# Substitutions in an antibody Fv directed at Arabidopsis TRM112 homolog B

The starting design was an antibody Fv set against helices and adjoining loops of the multifunctional methyltransferase subunit TRM112 homolog B from Arabidopsis thaliana. All structures and binding effects were computed, not measured, with outcomes reflecting how a structure predictor rated each interface.

Target sequence: MRLIVHNMLSCNIKGVVNKFPLRIEAEKVTVKEVDFNPDFLRYMFAKIDWKALVDGARSMEYTELPDNAPDTTTLESDETFLRKFHHALLELHLEEGSLVCPETGRKFSVSKGIPNMLLHEDEV

Starting design: VH: QVQLQQWGAGLLKPSETLSLTCAVYGGFSILDLWSWIRQPPGKGLEWIGEIFKYGRTNYNPSLKSRVTMSVDTSKNQFSLKVSSVTAADTAVYFCARSDLESMYFDVWGKGTTVTVSS VL: QSVLTQPPSASGTPGQRVSISCSGSSSNIRHLNVWWYQQLPGTAPKLLIFNNNKRPSGVPDRFSGSKSGTSASLAISGLRSEDEADYYCAAFDRSLKAYVFGTGTKVTVL

Predicted starting complex, target first:
Amino acid sequence: MRLIVHNMLSCNIKGVVNKFPLRIEAEKVTVKEVDFNPDFLRYMFAKIDWKALVDGARSMEYTELPDNAPDTTTLESDETFLRKFHHALLELHLEEGSLVCPETGRKFSVSKGIPNMLLHEDEV
Amino acid sequence: QVQLQQWGAGLLKPSETLSLTCAVYGGFSILDLWSWIRQPPGKGLEWIGEIFKYGRTNYNPSLKSRVTMSVDTSKNQFSLKVSSVTAADTAVYFCARSDLESMYFDVWGKGTTVTVSS
Amino acid sequence: QSVLTQPPSASGTPGQRVSISCSGSSSNIRHLNVWWYQQLPGTAPKLLIFNNNKRPSGVPDRFSGSKSGTSASLAISGLRSEDEADYYCAAFDRSLKAYVFGTGTKVTVL
């Protein structure tokens, strides 16, 4: 599972209010190279929650992202920033681990890079 | 491949809630974005919002206060509600697929006509 | 005001070239990709051009797209009667955090 996907996931348990972001408990992380596309990164920057991305990357031992979301000038001209953003968003893969609801502590397993977001009968 | 089938109430009175459902056949990927797009009679297209299979929504700011989207993952369906409708909400409503990386709408439903009486 | 502005109509005879402009801003077309959709009467829109100038499989090469600054253009060369349709540009807008469609252009084949 890549952080682009993690940034979109929430806890769907009935009655949960604090559903986002899911906390990552990483057991196995791999790196898989993806072709650099700065226009895609500029598009995705507008759609993602920056804090959730930084926290997710740290949970996968990548600490190169700035704590605060950069401005438009950085997005347009800072290739070093864009390559760090690219690496965190698209090249880090959680292969084994868990996604944890921030309110309930309910764990959703990640196995072979696939999150199991299925709810139990009493959770719907 | 992926096919979309949509349905819902076609005739509403002002102040009622519009409710539409779209069923997904042939794939319901975690990477897919599910959108509603509307087209008033003789007018252009307006994107309403998008939803991910397991969660987050993004709504057009012009409609955000009145719009709710949801997913039923057990039925591979996603739904639209628009509250407090007026004649301005009269349109053909389309469900559509995109994905997080391609960003274009590659599969469309056939449309559902919704008329709000005056 | 519409975020993406197109001429309301364009026309030509069979074999001619027709161009459709799409005027946007720095929050959309200048820095982000443009898509074009064709809508035949009574049908859902169909993707015609993606990522400014690329054609999906099955779209003839007489359809071409380009962008420059805050504007994009769709060109239809070798115009055919089957090209009579509505055409919409689309882009994501960073300020609105929304997909936006152009005002639409009706192409008539004379």
């Amino acid at each position: 599972m890549r952080l682009i996907v993690h940034n979109m996931l929430s806890c769907n348990i009935k009655g949960v209010v604090n559903k986002f972001p899911l906390r990552i408990e990483a057991e196995k992380v791999t790196v898989k190279e993806v072709d650099f596309n700065p226009d895609f990164l500029r598009y995705m920057f507008a759609k993602i929650d920056w804090k959730a991305l930084v926290d997710g990357a740290r949970s996968m031992e990548y600490t190169e992202l700035p704590d605060n979301a950069p401005d438009t000038t950085t997005l347009e001209s800072d290739e070093t920033f864009l390559r760090k953003f690219h690496h965190a968003l698209l090249e880090l893969h959680l292969e084994e681990g868990s996604l944890v609801c921030p309110e309930t502590g309910r764990k959703f397993s990640v196995s072979k890079g696939i999150p199991n977001m299925l709810l139990h009968e009493d959770e719907v | 491949q992926v096919q979309l089938q949509q349905w819902g109430a076609g005739l509403l009175k002002p102040s009622e809630t519009l409710s539409l459902t779209c069923a997904v056949y042939g794939g319901f990927s975690i990477l897919d974005l599910w959108s509603w797009i509307r087209q008033p009679p003789g007018k252009g297209l307006e994107w309403i919002g998008e939803i991910f299979k397991y969660g987050r929504t993004n709504y057009n700011p012009s409609l955000k206060s009145r719009v709710t989207m949801s997913v039923d993952t057990s039925k591979n369906q996603f739904s639209l509600k628009v509250s407090s409708v007026t004649a301005a909400d009269t349109a053909v409503y389309f469900c559509a697929r995109s994905d997080l990386e391609s960003m274009y709408f590659d599969v469309w439903g056939k449309g559902t006509t919704v008329t709000v009486s005056s | 005001q519409s975020v993406l502005t197109q001429p309301p109509s364009a026309s030509g005879t069979p074999g001619q070239r027709v161009s459709i402009s799409c005027s946007g801003s720095s929050s959309n077309i200048r820095h982000l990709n443009v898509w074009w959709y064709q809508q035949l009467p009574g049908t859902a829109p169909k993707l015609l051009i993606f990522n400014n100038n690329k054609r999906p499989s099955g779209v003839p090469d007489r359809f071409s797209g380009s962008k420059s600054g805050t504007s994009a253009s769709l060109a239809i060369s070798g115009l055919r009667s089957e090209d009579e349709a509505d055409y919409y540009c689309a882009a994501f807008d960073r300020s609105l955090k929304a997909y936006v469609f152009g005002t639409g252009t009706k192409v008539t084949v004379l």

Numbering runs sequentially along each chain. Heavy-chain Ile30, Phe52, Tyr54 and Arg56 lay along the target's Asn7 to Ser10. In CDR-H3, Leu100 touched target Ile4 and Met8, Glu101 paired with target Arg2, and Met103 rested on target Phe40 and Tyr43. Heavy-chain Glu50 and light-chain Phe92 and Tyr99 converged on target Lys47, while light-chain His31 and Arg94 engaged target Glu76.

## Light-chain His31Gly

Light-chain His31Gly left predicted binding about the same, and the starting Fv remained the working design. Glycine gave up histidine's hydrogen bond and packing with target Glu76. Light-chain Arg30 formed a salt bridge to that glutamate, which may have compensated.

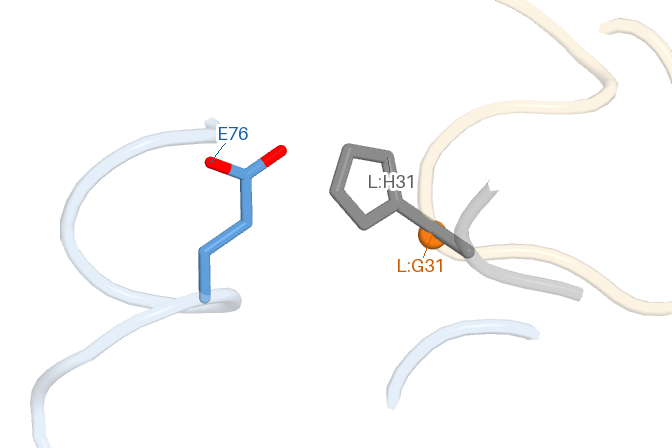
Light-chain His31Gly beside target Glu76, with the old side chain gray, the new residue orange and the target blue. Dashes in these pictures mark polar contacts in a single prediction; some don't hold up in repeat predictions, and the text doesn't count them.

## Heavy-chain Tyr54Leu, Leu100Asn and Met103Ile

Heavy-chain Tyr54Leu, Leu100Asn and Met103Ile together scored level with the working design and were not kept. In a shifted pose, Leu54 lay on target Met8 and Leu9 without the former backbone bonds to Ser10. Polar Asn100 left target Ile4 and Met8, and Ile103 retained only target Tyr43. New packing by heavy-chain Leu31 and Leu33 possibly offset these losses.

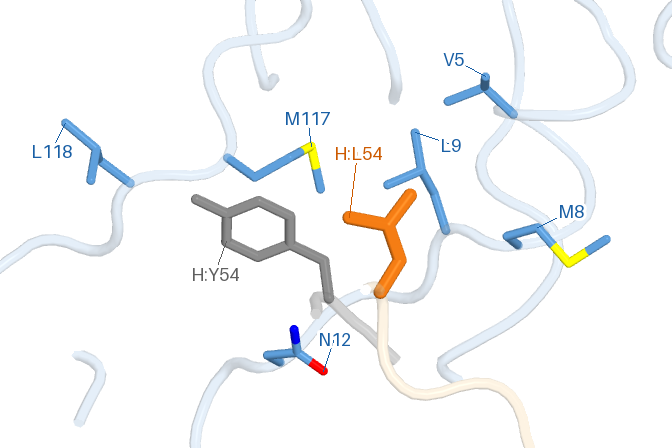
Heavy-chain Tyr54Leu near target Met8, Leu9, Asn12 and Met117.

## Heavy-chain Glu50Tyr, Glu101Trp and Met103Leu

The mutant with heavy-chain Glu50Tyr, Glu101Trp and Met103Leu was a far poorer predicted binder. It could not be placed reliably on the target. Removing the carboxylates that had paired with target Lys47 and Arg2 was a plausible cause, though no single substitution could be blamed.

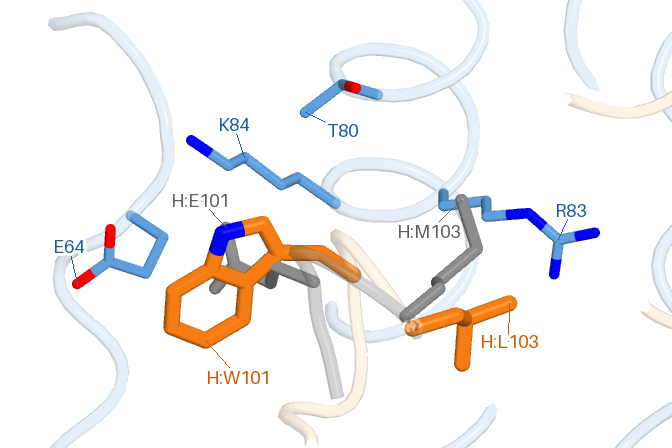
Heavy-chain Glu101Trp and Met103Leu with target Glu64, Thr80, Arg83 and Lys84, the old binder laid onto the new pose.

## Heavy-chain Met103Leu

Alone, heavy-chain Met103Leu was inferior by the score. Leucine still met target Phe40 and Tyr43, but heavy-chain Glu101 lost its contact with Phe40. Flexible methionine may have fitted these rings better, although the contacts explained little of the decline.

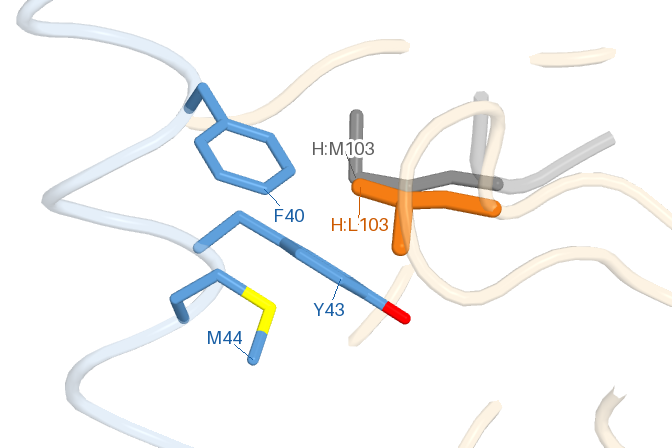
Heavy-chain Met103Leu beside target Phe40, Tyr43 and Met44.

## Heavy-chain Leu100Ile with light-chain Leu32Gln and Arg94Tyr

Combining heavy-chain Leu100Ile with light-chain Leu32Gln and Arg94Tyr gave a better predicted binder, which became the working design. Ile100 kept target Met8, exchanged Ile4 for Tyr43 and Met44, and hydrogen-bonded to Tyr43 through its own backbone. Gln32 left target Arg42 but bonded to the backbone of Asp39, as a leucine side chain cannot. Tyr94 traded the salt bridge with target Glu76 for packing against Arg42, Thr72 and Leu75. Any of these could have contributed.

## Heavy-chain Phe52Tyr, Asp99His and Ile100Leu

Heavy-chain Phe52Tyr, Asp99His and Ile100Leu made no appreciable difference to the score and were set aside. Tyr52 lay on target Met8 as phenylalanine had, and position 99 still only grazed target Tyr43. Leu100 preserved isoleucine's contacts and added target Ile4 and Lys47, so the interface chemistry changed little.

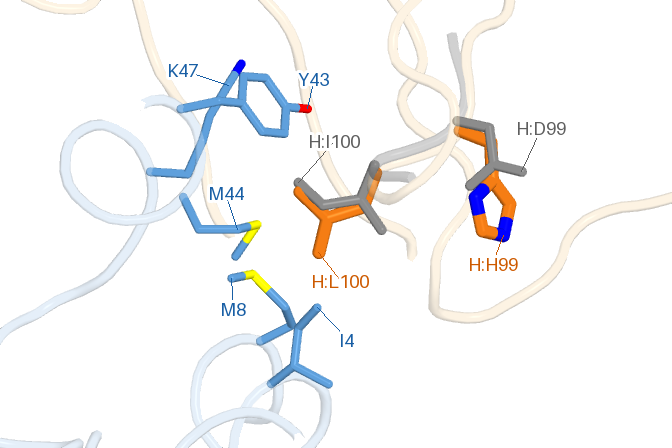
Heavy-chain Ile100Leu and Asp99His near target Met8, Tyr43, Met44 and Lys47.

## Light-chain Ala98Ile

Light-chain Ala98Ile was superior by the score and was carried forward. Neither residue made a lasting target contact. Elsewhere, heavy-chain Leu33 reached target Lys47 and heavy-chain Glu101 regained target Phe40, while light-chain Tyr99 lost its bond to target Tyr43. The larger side chain may have adjusted the neighbouring loops, but no direct contact accounted for the gain.

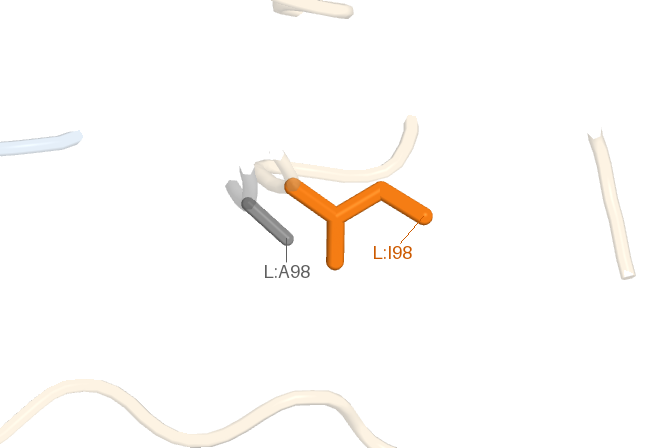
Light-chain Ala98Ile, with no target residue close enough to be drawn.

## Heavy-chain Arg56Leu and Met103Trp with light-chain Phe92Tyr

A far poorer predicted binder resulted from heavy-chain Arg56Leu and Met103Trp with light-chain Phe92Tyr. The pose moved, and Leu56 offered only packing on target Met8 where arginine had hydrogen-bonded to Asn7 and the Lys47 backbone. Trp103 extended from target Tyr43 to Met44 and Lys47, while Tyr92 lost Tyr43. Losing arginine's polar reach may have mattered, but that change was not isolated.

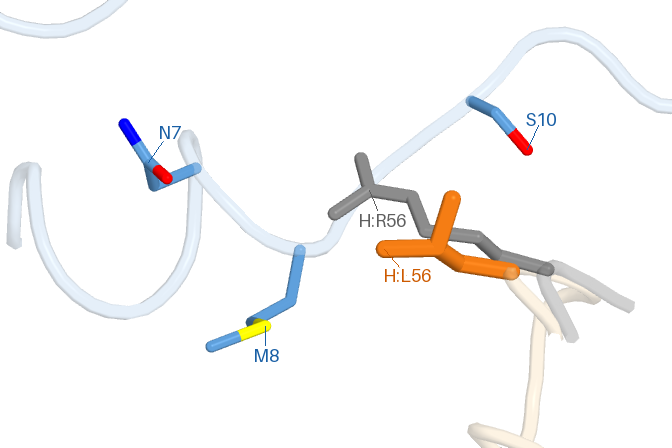
Heavy-chain Arg56Leu with target Asn7, Met8 and Ser10, the old binder laid onto the new pose.

## Heavy-chain Tyr54Ser and Asn58Leu with light-chain His31Glu

Predicted binding held steady with heavy-chain Tyr54Ser and Asn58Leu plus light-chain His31Glu, and none was adopted. Ser54 lost the contacts that tyrosine by then made with target Asn12, and position 58 stayed peripheral. Glu31 still lay against target Arg42, without histidine's hydrogen bond, and brought a like charge near target Glu76. These positions appeared tolerant.

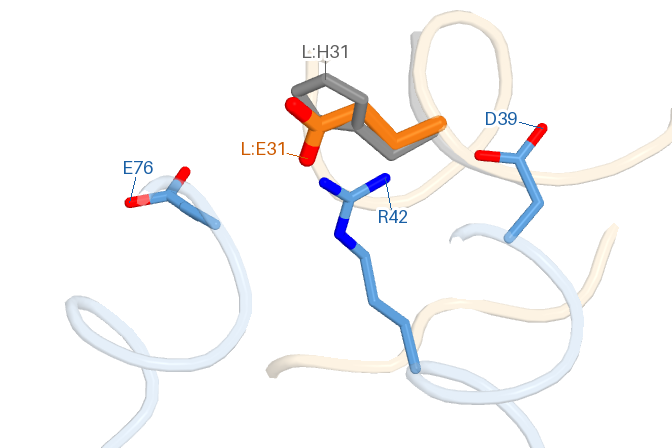
Light-chain His31Glu near target Asp39, Arg42 and Glu76.

## Light-chain His31Arg, Gln32Trp and Tyr99Glu

By the score, light-chain His31Arg, Gln32Trp and Tyr99Glu made a far inferior mutant. Arg31 and Glu99 formed salt bridges with target Glu76 and Lys47, replacing hydrogen bonds to Arg42 and Lys47. Trp32 covered target Asp39, Phe40 and Tyr43 but lost the bond to the Asp39 backbone. The new contacts did not explain the fall; crowding, or the cost of burying another carboxylate near heavy-chain Glu50, might have.

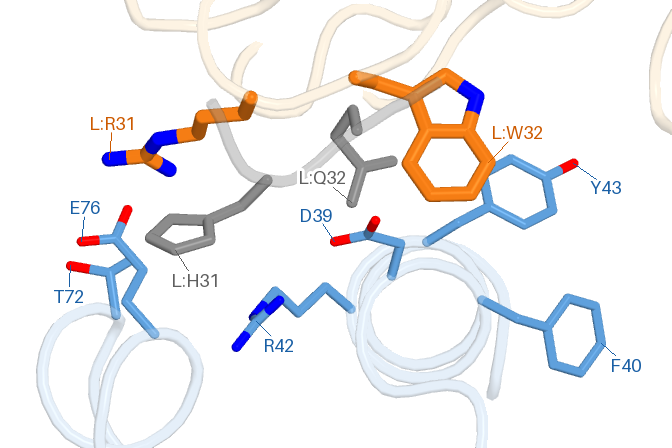
Light-chain Gln32Trp and His31Arg with target Asp39, Phe40, Arg42, Tyr43 and Glu76.

## Heavy-chain Ile100Leu

The lone reversion, heavy-chain Ile100Leu, was an equivalent predicted binder, so isoleucine stayed. Leucine kept target Met8, Met44 and Lys47 and the backbone bond to Tyr43, adding packing on Ile4 and Tyr43. Either isomer seemed to suit this largely hydrophobic patch, suggesting that the earlier gain involving Leu100Ile owed more to its light-chain companions.

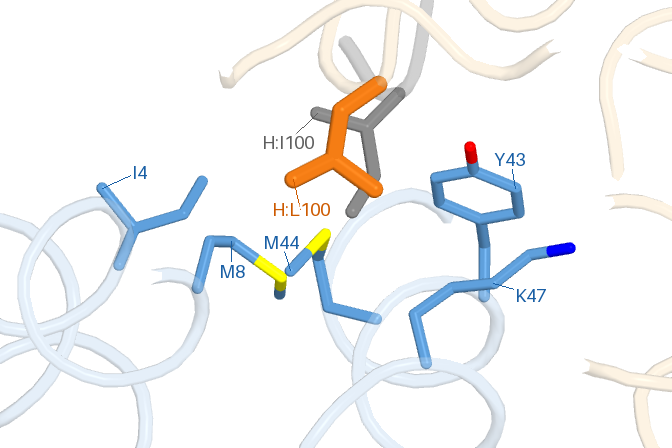
Heavy-chain Ile100Leu among target Ile4, Met8, Tyr43, Met44 and Lys47.

## Heavy-chain Tyr54Gly and Glu101Tyr with light-chain Ser95Ile

The score hardly moved for heavy-chain Tyr54Gly and Glu101Tyr with light-chain Ser95Ile, and the working design stood. Gly54 exchanged target Asn12 for a backbone bond to Lys19. Tyr101 replaced the salt bridge to target Arg2 with a hydrogen bond and lay on Ile4 and Phe40, perhaps an even trade. Ile95 reached target Thr72, which serine had only brushed.

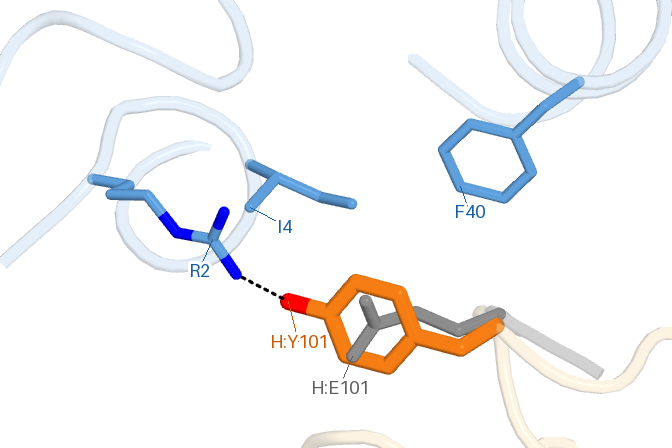
Heavy-chain Glu101Tyr beside target Arg2, Ile4 and Phe40.

## Heavy-chain Leu33Tyr with light-chain Ser95Leu and Lys97Met

Heavy-chain Leu33Tyr with light-chain Ser95Leu and Lys97Met produced a poorer predicted binder. Each added something: Tyr33 a hydrogen bond to target Tyr43, Leu95 packing on target Thr72, and Met97 contact with target Phe45. Heavy-chain Arg56 lost its bonds to target Asn7, but the preceding mutant had tolerated that too, so the cause remained unclear.

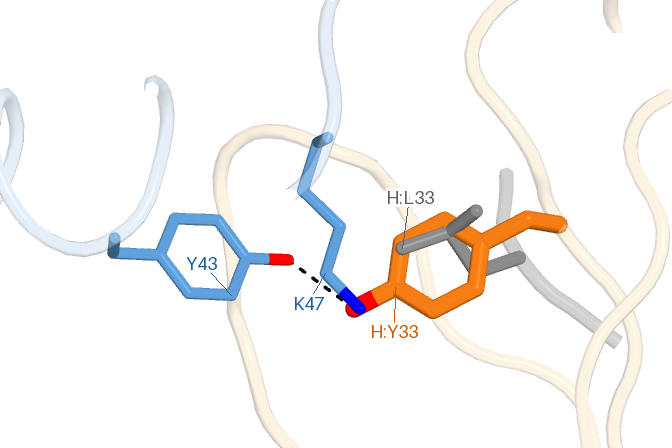
Heavy-chain Leu33Tyr beside target Tyr43 and Lys47.

## Heavy-chain Ile100Tyr with light-chain Gln32Arg and Tyr94Gln

With heavy-chain Ile100Tyr and light-chain Gln32Arg and Tyr94Gln, the Fv was inferior by the score. Tyr100 lay on target Ile4 and Phe40 instead of Met8, Met44 and Lys47, perhaps because its ring did not fit the aliphatic residue's site. Arg32 left the target's Asp39 backbone to pair with Glu76. Gln94 bonded to the target's Arg42 backbone but lacked tyrosine's broad packing.

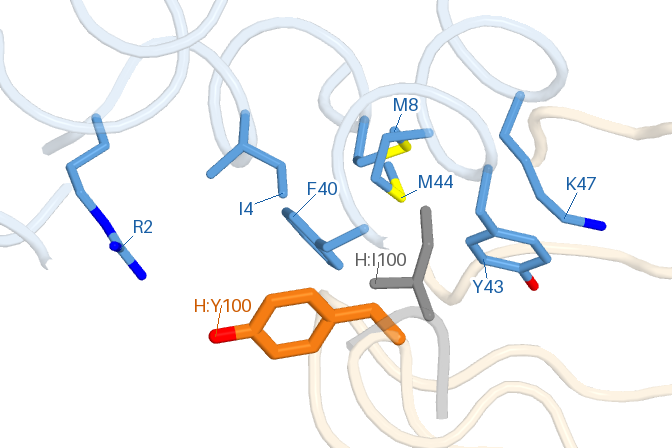
Heavy-chain Ile100Tyr among target Ile4, Met8, Phe40, Tyr43 and Met44.

## Heavy-chain Met103Trp

On its own, heavy-chain Met103Trp was neutral by the score and was not retained. The indole spread beyond target Tyr43 to Asp39 and Phe40, while heavy-chain Ile100 lost target Met8 and its bond to Tyr43. This tolerance suggested that the earlier large decline involving Trp103 depended on heavy-chain Arg56Leu, light-chain Phe92Tyr or the combination.

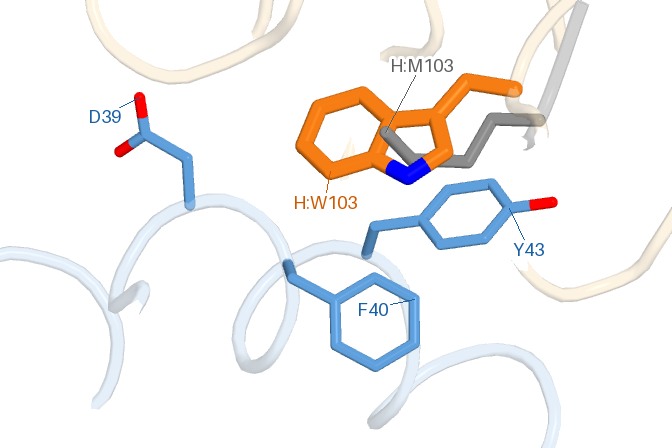
Heavy-chain Met103Trp beside target Asp39, Phe40 and Tyr43.

## Heavy-chain Tyr54Gly

Heavy-chain Tyr54Gly alone gave a comparable predicted binder, leaving the working design unchanged. Tyrosine's packing and hydrogen bond with target Asn12 gave way to a backbone bond to target Lys19. As the leucine and serine mutants had suggested, the ring appeared dispensable.

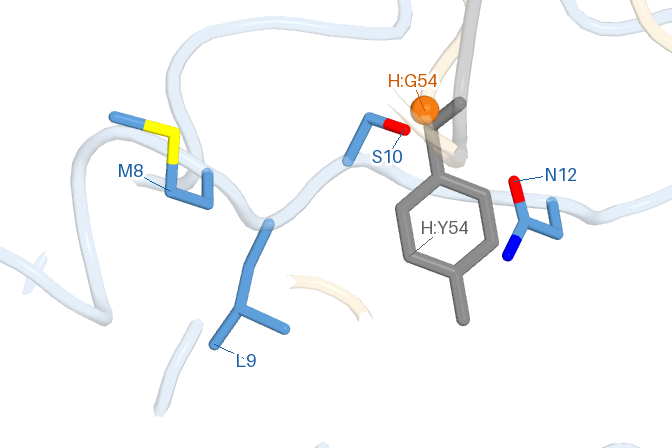
Heavy-chain Tyr54Gly near target Met8, Leu9, Ser10 and Asn12.

## Heavy-chain Ile30Val and Phe52Asn with light-chain Ser95Ile

Heavy-chain Ile30Val and Phe52Asn with light-chain Ser95Ile yielded a slightly better predicted binder, the new working design. The shorter Val30 largely withdrew from target Leu9. Asn52 replaced aromatic packing on target Met8 with a hydrogen bond to its backbone, and Ile95 settled against target Thr72. Ser95Ile had also appeared in a neutral mutant, and the small gain could not be assigned to one substitution.

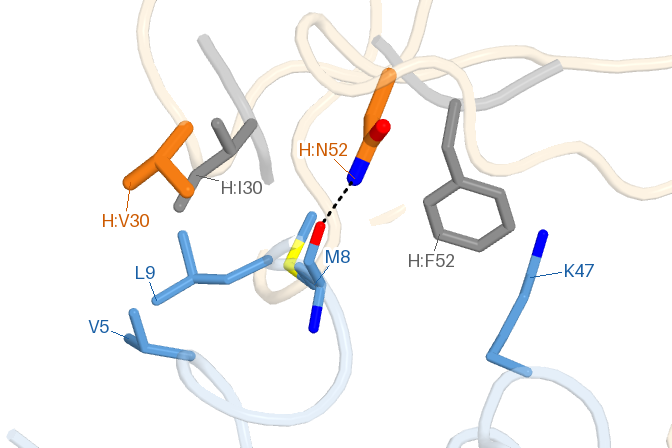
Heavy-chain Ile30Val and Phe52Asn with target Val5, Met8, Leu9 and Lys47.

## Heavy-chain Val30Trp with light-chain Phe92Tyr and Lys97Met

The mutant bearing heavy-chain Val30Trp and light-chain Phe92Tyr and Lys97Met was a poorer predicted binder. Trp30 gained packing on target Val5, Leu9 and Pro115, while Tyr92 and Met97 kept their predecessors' partners. Heavy-chain Glu101 lost its salt bridge to target Arg2, and light-chain His31 left target Arg42. Added bulk may have disturbed the overall fit.

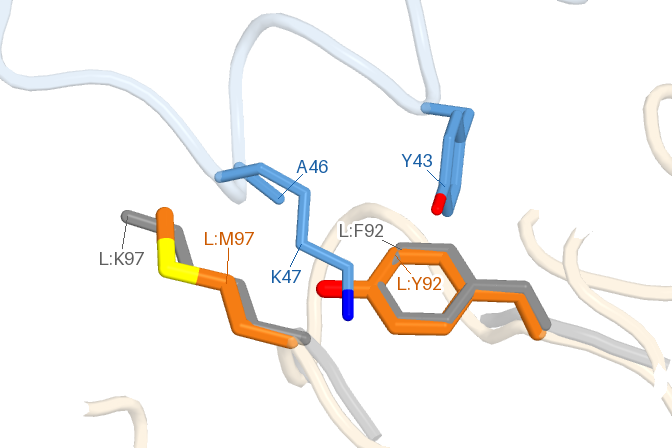
Light-chain Phe92Tyr and Lys97Met beside target Tyr43, Ala46 and Lys47.

## Heavy-chain Val30Ile, Tyr54Gly and Glu101Tyr

Heavy-chain Val30Ile, Tyr54Gly and Glu101Tyr scored on a par with the working design and were not adopted. Ile30 recovered target Leu9, while Gly54 exchanged target Leu9 and Met117 for a backbone bond to Lys19. Tyr101 lay on target Ile4 and Phe40 without bonding to Arg2, suggesting that the salt bridge was replaceable.

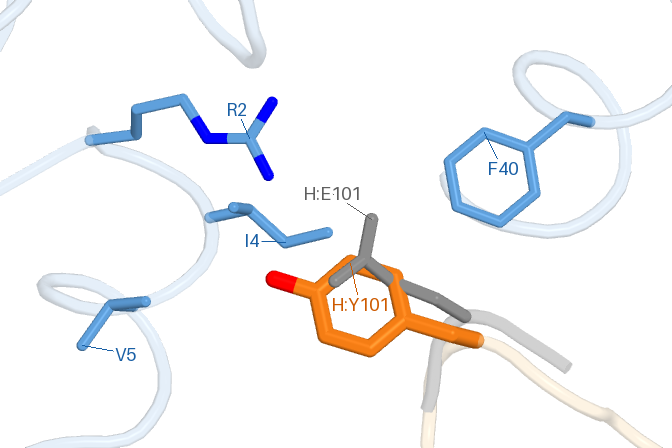
Heavy-chain Glu101Tyr near target Arg2, Ile4, Val5 and Phe40.

## The resulting design and what the target favored

The best design carried heavy-chain Ile30Val, Phe52Asn and Leu100Ile with light-chain Leu32Gln, Arg94Tyr, Ser95Ile and Ala98Ile. It was a far better predicted binder than the starting Fv, with a confidently modelled interface.

Final design: VH: QVQLQQWGAGLLKPSETLSLTCAVYGGFSVLDLWSWIRQPPGKGLEWIGEINKYGRTNYNPSLKSRVTMSVDTSKNQFSLKVSSVTAADTAVYFCARSDIESMYFDVWGKGTTVTVSS VL: QSVLTQPPSASGTPGQRVSISCSGSSSNIRHQNVWWYQQLPGTAPKLLIFNNNKRPSGVPDRFSGSKSGTSASLAISGLRSEDEADYYCAAFDYILKIYVFGTGTKVTVL

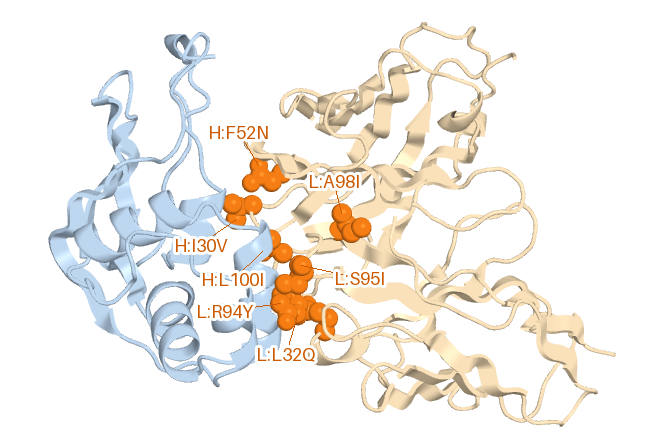
The whole final complex, with the target pale blue, the binder pale orange and side chains that differ from the start as orange spheres.

The predictions favored an interface centred on target Met8, Tyr43 and Lys47. Isoleucine or leucine suited heavy-chain position 100, and methionine or tryptophan at heavy-chain 103 covered Tyr43. Heavy-chain Glu50 and light-chain Phe92 and Tyr99 surrounded Lys47 with a countercharge, an aromatic face and a hydrogen bond. Heavy-chain Arg56 and Asn52 supplied polar partners for target Asn7 and the Met8 backbone.

On the light chain, the favored set was an amide at 32 for the target's Asp39 backbone, tyrosine at 94 against target Arg42, and isoleucine at 95 and 98. Only Ala98Ile showed a predicted benefit in isolation, and it did so without steady target contact. Light-chain 31 and heavy-chain 54 were permissive, and heavy-chain 101 accepted glutamate or tyrosine.

The predictions disfavored leucine at heavy-chain 103. They also went against combinations that replaced heavy-chain Glu50 or Arg56, replaced light-chain Phe92, Lys97 or Tyr99, or put large aromatics at heavy-chain 30, 33 or 100, although individual blame remained uncertain. Extra packing or new salt bridges did not by themselves make a better predicted binder.